The starting design was a 66-residue helical minibinder against a DksA/TraR C4-type zinc finger domain-containing protein from Burkholderiales.

Target sequence: MRSLLRHRLDDLERRLLDMSQTIDVLLRESAGDSASGWTARDSVPRSRTVETALSEVRTALARFEDGSYGLCGTCGAPIEPERLASRPQVLRCRFCEQQG

Starting design: MSIIEILKELLKKMDDEDNREIIEPFIEFAEELEGSPGFSPEERERILRRLFRFLLPRLAKRAAAQ

Backbone model:
């Protein structure tokens, strides 16, 4: 079970990273081709949701390394096994996620 | 049919949970780009079209995983 979840997380990381890098390239090419004002700034639009998704996966992978994978990041209780089976990158139990 | 609408329809048809985790952030990015003040409407359309063309075939390959 845990090795399968680790494998799914590794796969998700590769795919999200590839998507994030592709987005970055396309945005930079468009900003470089445009004489628009944002080439004068370091504020090229970025995908916050893709970066957030990637960060979530990477955090879950780091928890495999430190031995805390499967524990809620807020309350420390075990995350429901069915949540982990469905979405191995989840970092909080159902209760803590509903609290915000 | 817009790129965002196509992505939302694709999300409805996905039965692979891991593919959904890829598609959902893409939809959110597309919506953020639509609201971005730094791109013209033509640039937004071009960016989304190119991104869709490059990413969609990669999503289709996920069916082999399960």
């Amino acid at each position: 079970m845990r090795s399968l979840l680790r494998h799914r997380l590794d796969d998700l990381e590769r795919r999200l990273l590839d998507m994030s890098q592709t987005i970055d390239v396309l945005l930079r090419e468009s900003a470089g081709d445009s004489a628009s004002g944002w080439t004068a700034r370091d504020s090229v639009p970025r995908s916050r949701t893709v970066e957030t998704a990637l960060s979530e996966v990477r955090t879950a992978l780091a928890r495999f390394e430190d031995g805390s994978y499967g524990l809620c990041g807020t309350c420390g209780a075990p995350i429901e096994p069915e949540r982990l089976a469905s979405r191995p990158q989840v970092l909080r139990c159902r209760f803590c996620e509903q609290q915000g | 049919m817009s790129i965002i609408e196509i992505l939302k329809e694709l999300l409805k048809k996905m039965d692979d949970e891991d593919n959904r985790e890829i598609i959902e952030p893409f939809i959110e990015f597309a919506e953020e780009l639509e609201g971005s003040p730094g791109f013209s409407p033509e640039e937004r359309e071009r960016i989304l079209r190119r991104l869709f063309r490059f990413l969609l075939p990669r999503l289709a390959k996920r069916a082999a995983a399960q």

The binder laid its second and third helices along the target helix running from R8 to A31. Binder I22, F26, F29, L51 and F54 covered a mostly nonpolar stripe that included target L16, M19, T22, I23, L26 and L27, with the binder's loop residue F39 also on L27. Around it, binder D18, E21, R50, R58 and R62 formed salt bridges with target R8, R87, E29, D18 and D11, respectively. All structures and binding effects described here were computed, not measured.

## Variant 1: positions 22 and 39

The way I see it, I22K+F39L was a large loss for predicted binding. Binder I22 had nestled among target L12, R15, L16 and M19, and F39 had rested on target L27. The variant could not be placed reliably on the target. Burying a lysine among greasy side chains is a plausible cause, though this pair did not separate the mutations.

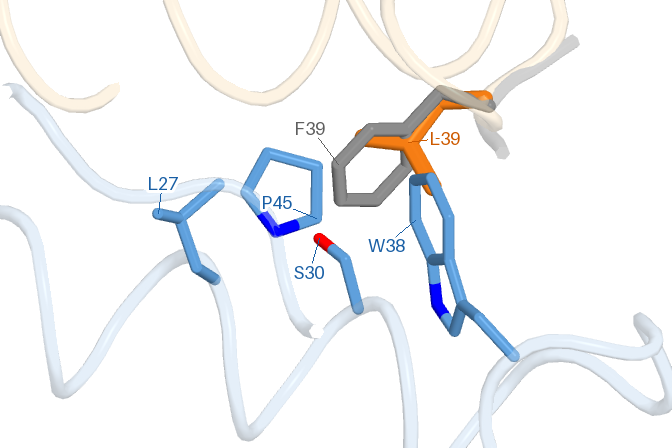
F39L overlaid on the earlier design's pose, with the old side chain gray, the new one orange and target L27, S30, W38 and P45 blue. Here and below, any dashes link polar atoms that lie close in one sampled model; a bond that most other predictions lack is treated as absent in the text.

## Variant 2: positions 29 and 39

The predicted binding call for F29K+F39E was much weaker than for the starting design. Binder F29 had covered target I23, L27 and R46, sharing L27 with F39. No convincing complex emerged, probably because both rings on this nonpolar patch had become charges that prefer water.

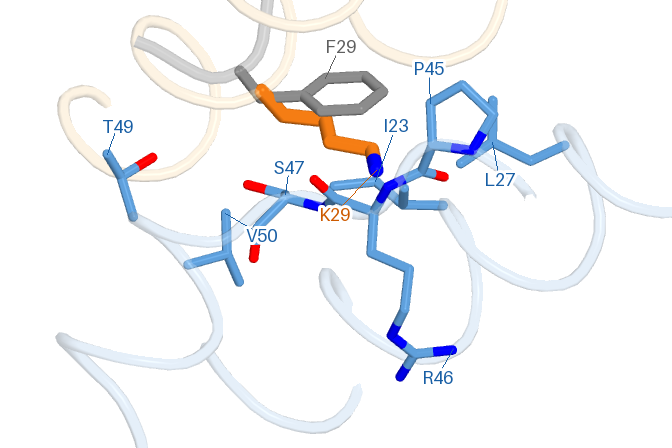
F29K overlaid on the earlier design's pose, near target I23, L27 and R46.

## Variant 3: positions 18 and 28

D18G+E28P reduced modelled target engagement. Binder D18 had paired with target R8 and leaned on L12, whereas glycine only grazed target L12 and R15. Proline kept the contact E28 had made with target T49. The lost salt bridge may explain the result, but both glycine and proline also tend to destabilize helices.

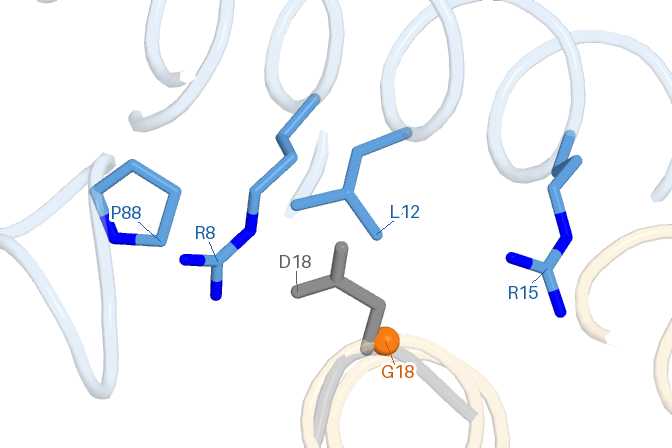
D18G with target R8, L12, R15 and P88.

## Variant 4: positions 19 and 43

In the N19D+E43Q variant, predicted recognition of the target was better. Binder N19's hydrogen bond to target R15 became a salt bridge with aspartate. Binder E43 had hydrogen-bonded to target S34; glutamine bonded to the backbone of target S30 instead, and binder F39 also settled against S30. An acid suits the arginine, and an amide can donate to a backbone carbonyl, so either could have helped. This became the working design.

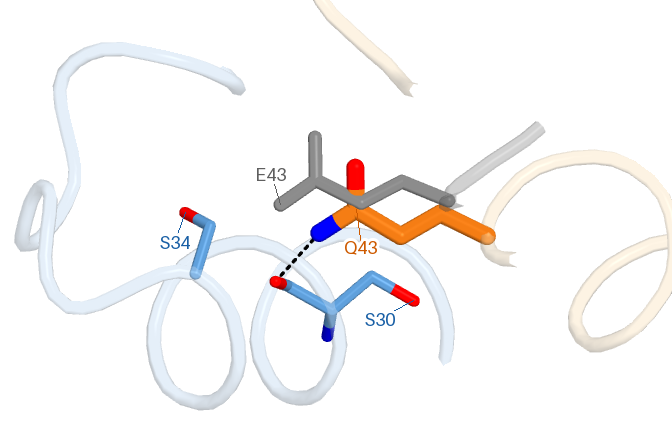
E43Q with target S30 and S34.

## Variant 5: positions 22 and 39

I read I22Q+F39Y as a large predicted loss against the new working design. Binder I22's contacts with target L12, R15, L16 and M19, and F39's with target L27, S30 and V44, gave way to no dependable binding mode. Tyrosine retains the ring, so I suspected the polar glutamine, which echoed the earlier lysine.

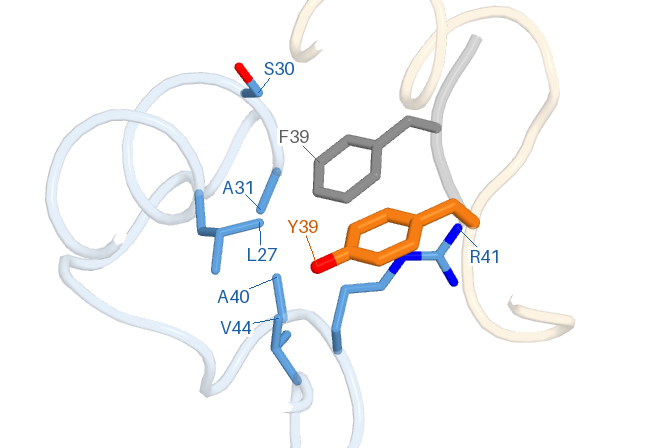
F39Y with target L27, S30, A31 and V44.

## Variant 6: positions 17 and 22

For E17N+I22W, the computed call was weaker binding. Asparagine hydrogen-bonded to target S86, where binder E17 had simply packed. Tryptophan kept isoleucine's contacts with target R15, L16 and M19 and bonded to the R15 backbone, but both it and binder D18 lost touch with target L12. The indole may have been too bulky, despite the added hydrogen bonds.

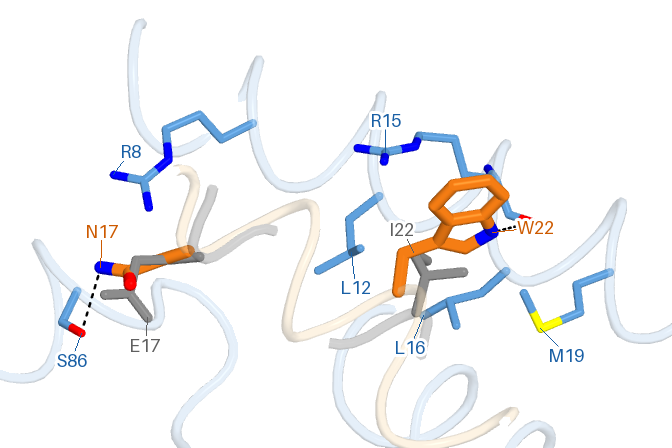
I22W and E17N with target L12, R15, L16, M19 and S86.

## Variant 7: positions 21 and 29

The predicted effect of E21R+F29L on engagement was a steep reduction. Binder E21 had formed a salt bridge with target R87 and a hydrogen bond with Q89; arginine put a positive charge beside R87 instead. Leucine left F29's place on target I23 and L27 for R46, and binder F39 came off target L27 and S30. Repulsion and poorer packing could both have contributed.

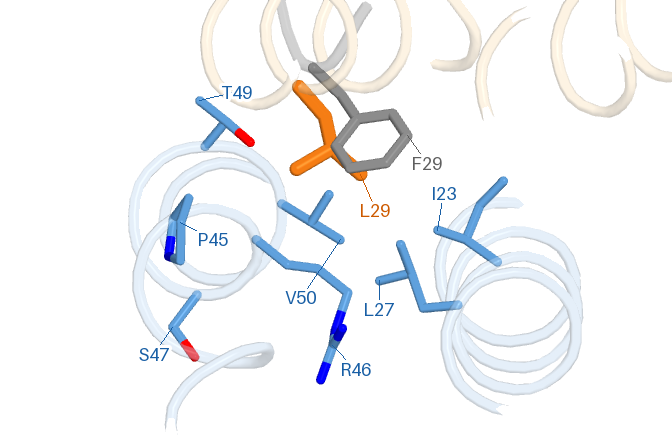
F29L with target I23, L27 and R46.

## Variant 8: position 39

With F39S, expected recognition of the target was poorer. The binder's phenylalanine had spanned target L27, S30 and V44, while serine touched only target W38. Binder L33 and I47 also picked up W38, evidently without compensating. As a lone mutation, this suggested that a small polar residue left too much of the patch uncovered.

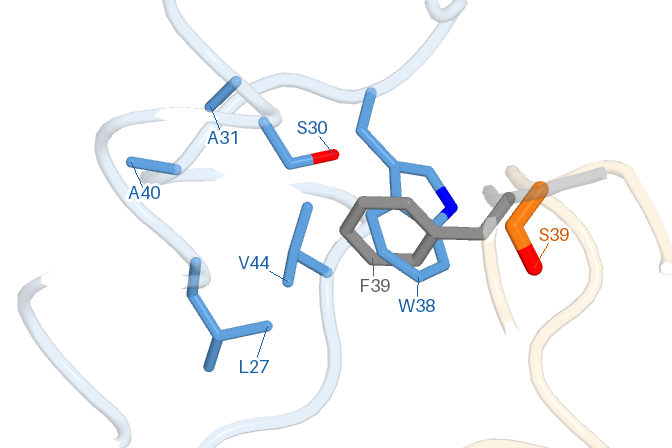
F39S with target L27, S30, W38 and V44.

## Variant 9: positions 17 and 29

As I see it, E17D+F29W was a loss for predicted binding. Aspartate stayed on target S86, as glutamate had. Tryptophan kept F29's contacts with target I23 and L27, reached S47 and hydrogen-bonded to the P45 backbone. Binder F54 slipped off target D18, but the contacts offered no clear explanation.

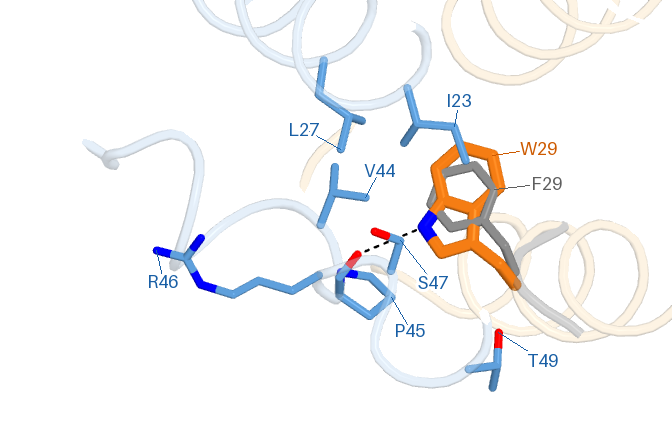
F29W with target I23, L27, P45 and S47.

## Variant 10: positions 46 and 50

The call on R46L+R50K was that modelled binding stayed about the same. Leucine gave up binder R46's salt bridge to target D33 and found no lasting partner. Lysine remained on target L26 but lacked R50's bridge to E29. These bridges apparently added little, as is common where water competes for the charges. Neither mutation was kept.

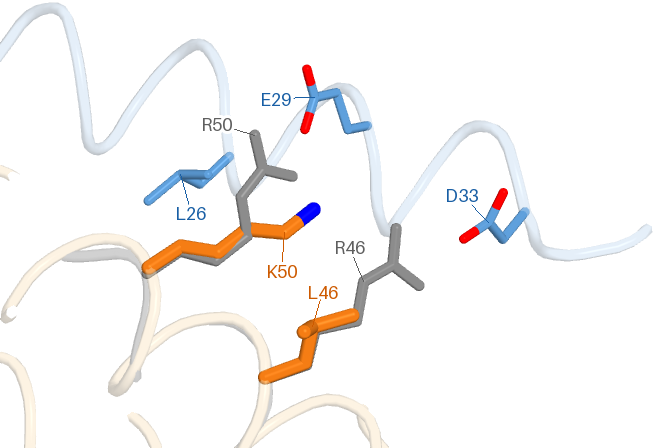
R50K and R46L with target L26, E29 and D33.

## Variant 11: positions 54 and 58

F54W+R58D improved predicted engagement. Binder F54 had lain on target D18 and T22; tryptophan kept both, extended to M19 and hydrogen-bonded to D18. An indole fits such a border between polar and nonpolar surface. Binder R58, by then only brushing target R15, became an aspartate that formed a salt bridge with it. Binder R62 also regained its bridge to target D11, though it sat near the like-charged R15. The credit could not be divided, and both mutations entered the working design.

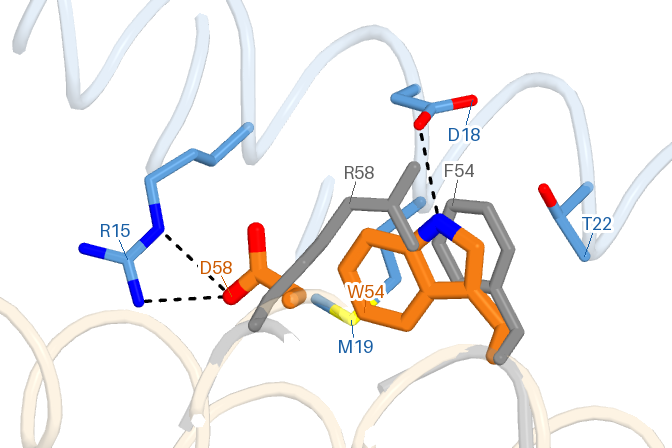
F54W and R58D with target R15, D18, M19 and T22.

## Variant 12: position 25

In the P25L variant, computed recognition was better. The binder's proline had sat on target T49 and V50, while leucine reached A53. Further along, binder E32 gained hydrogen bonds to target S47, T49 and the R48 backbone. I inferred that removing proline let the second helix sit more favorably, with benefits beyond the mutated site. P25L was carried forward.

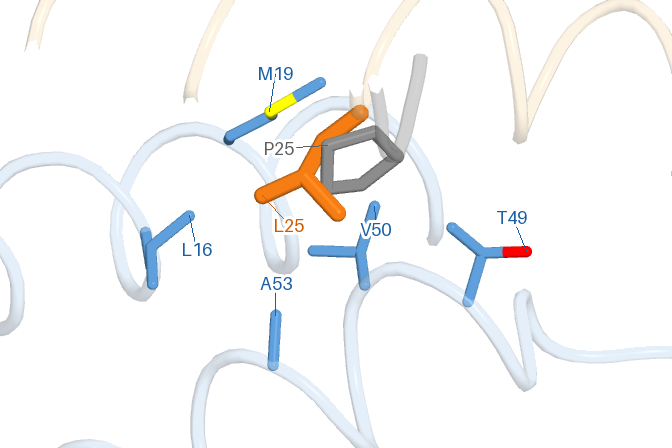
P25L with target T49, V50 and A53.

## Variant 13: positions 17 and 39

To my eye, E17P+F39Y was a non-event for predicted binding. Proline, like binder E17, hardly met target R8 and S86. Tyrosine kept F39's packing on target L27 and S30, traded A31 for P45 and hydrogen-bonded to the L27 backbone. The pair was not adopted, but tolerance of tyrosine here pointed to I22Q as the main problem in variant 5.

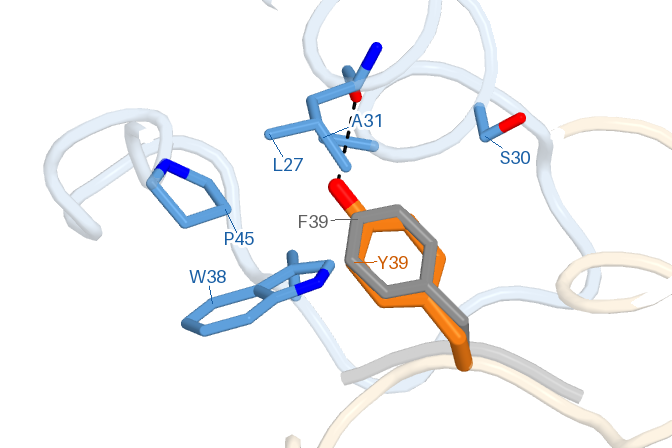
F39Y with target L27, S30, A31 and P45.

## Variant 14: position 65

For A65R, the predicted binding call was essentially unchanged. The binder's alanine had no persistent target contact, and arginine added a salt bridge to target D11. Binder R62 already served that aspartate, and another bridge from the helix end was probably worth little. The working design kept alanine.

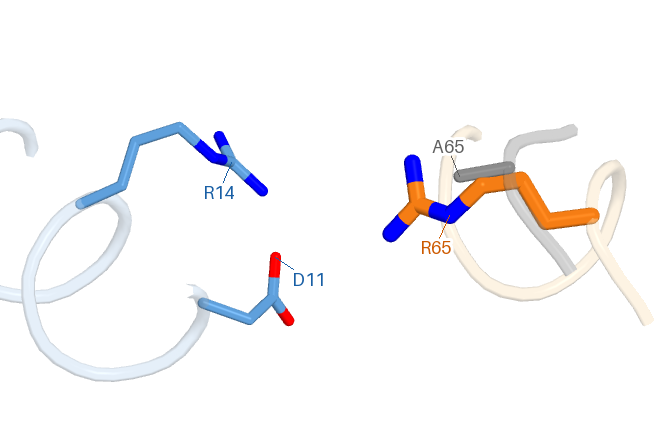
A65R with target D11 and R14.

## Variant 15: positions 32 and 51

Under E32Q+L51I, modelled engagement fell. Glutamine lost binder E32's hydrogen bonds to target S47, R48 and T49, merely skimming P45 and T49. Isoleucine shifted from L51's seat on target M19, T22 and I23 to I23 and L26. Either the missing carboxylate or the differently branched side chain could have been responsible.

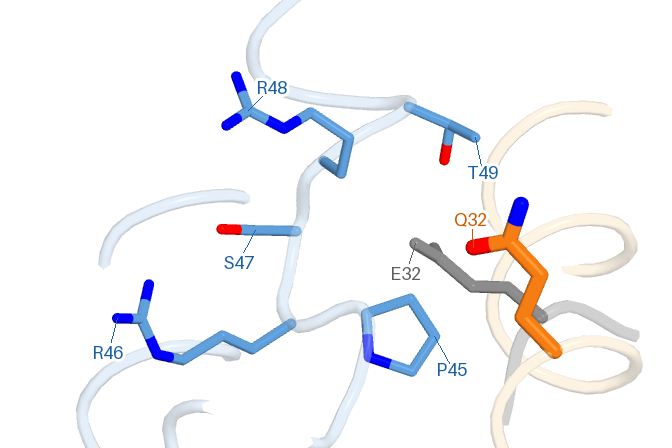
E32Q with target P45, S47, R48 and T49.

## Variant 16: positions 26 and 32

In the F26H+E32D variant, predicted recognition was poorer. Histidine still touched target M19, as binder F26 had, although binder L51 lost that contact. Aspartate held none of E32's interactions with target S47, R48 and T49. This suggested that reach mattered as well as charge, though a more polar ring against methionine may have cost something too.

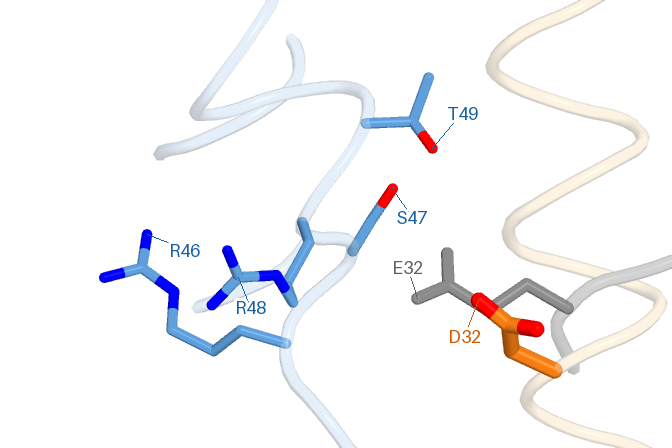
E32D with target S47, R48 and T49.

## Variant 17: positions 25 and 33

My reading of L25M+L33F was a loss in computed binding. Methionine packed on target A53, as leucine had. Phenylalanine pressed onto target L27, which binder L33 had only grazed, while binder F29 lost L27 and E32 lost its hydrogen bond to target S47. The new ring may have displaced useful neighbors.

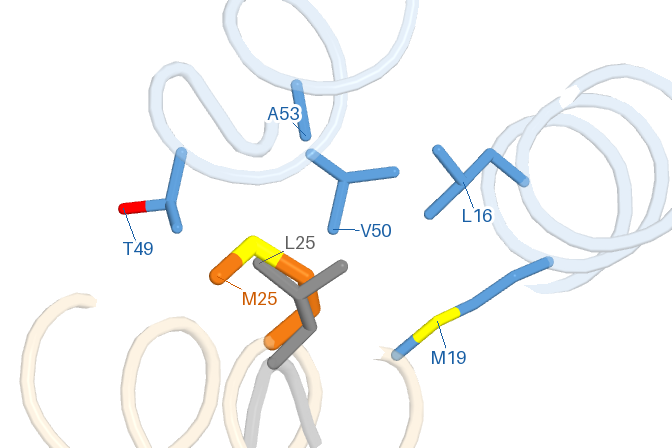
L25M with target T49, V50 and A53.

## Variant 18: positions 17 and 58

The call for E17R+D58K was little change in predicted binding. Arginine rested on target S86, which binder E17 had scarcely reached. Lysine exchanged D58's salt bridge with target R15 for one with target D18. With oppositely charged partners nearby, position 58 seemed able to use either sign. The working design stood.

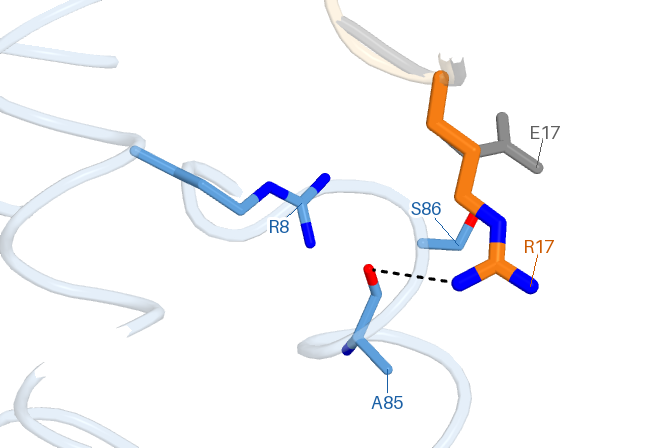
E17R with target R8, A85 and S86.

## Variant 19: positions 17 and 39

With E17R+F39L, expected engagement was comparable to that of the working design. Arginine again lay on target S86. Leucine retained only a glancing contact with target S30, where F39 had covered L27, S30 and A31, and binder F29 also lost L27. The contacts did not explain why this was tolerated when serine was not. The pair was not kept, but it pointed to I22K as the likelier problem in variant 1.

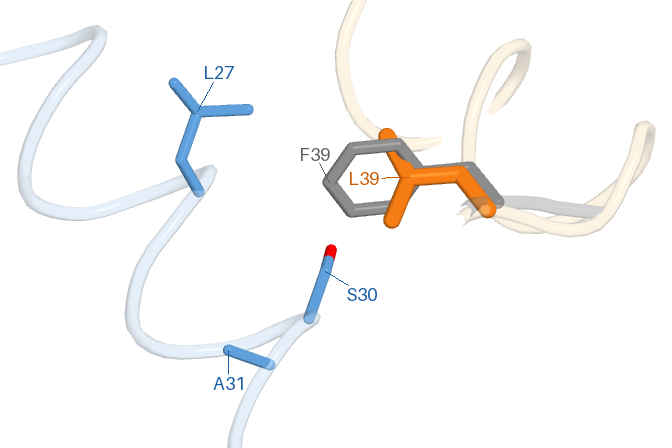
F39L with target L27, S30 and A31.

## The final design and the target's preferences

The best design was variant 12, carrying N19D+P25L+E43Q+F54W+R58D. It was predicted to bind far better than the start, with a confidently modelled interface.

Final design: MSIIEILKELLKKMDDEDDREIIELFIEFAEELEGSPGFSPEQRERILRRLFRWLLPDLAKRAAAQ

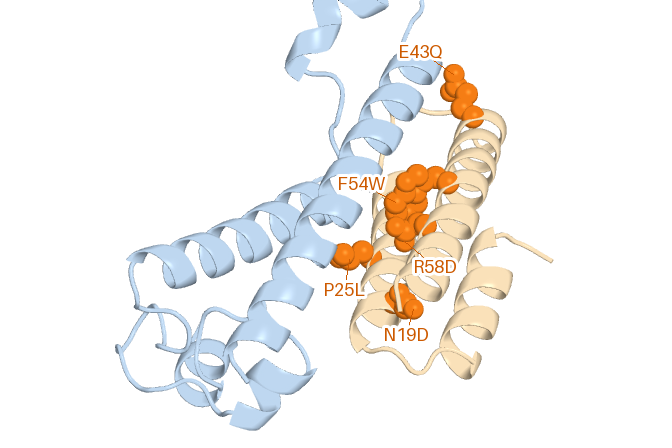
The final complex, with the target pale blue, the binder pale orange and the side chains that differ from the start as orange spheres.

The predictions favored a well-fitted nonpolar core: on the binder, isoleucine at 22 against target R15 and L16, phenylalanine at 29 on target I23 and L27, and F26, L51 and W54 around target M19. Leucine beat proline at binder position 25, beside target A53. Position 39 accepted phenylalanine, tyrosine or leucine, but fared worse with serine.

Around that core, they favored binder acids facing the target's arginines: D18 with R8, D19 with R15 and E21 with R87. They also favored glutamate at binder position 32 for target S47 to T49, and glutamine at 43 for the target S30 backbone. Most of these preferences came from paired mutations and remained inferences. Binder positions 17, 46, 50, 58 and 65 appeared more forgiving.

The changes to avoid, by these predictions, were polar or charged residues in the core, a positive charge facing target R87, and extra bulk at binder positions 22, 29 or 33, where new contacts came with weaker modelled binding.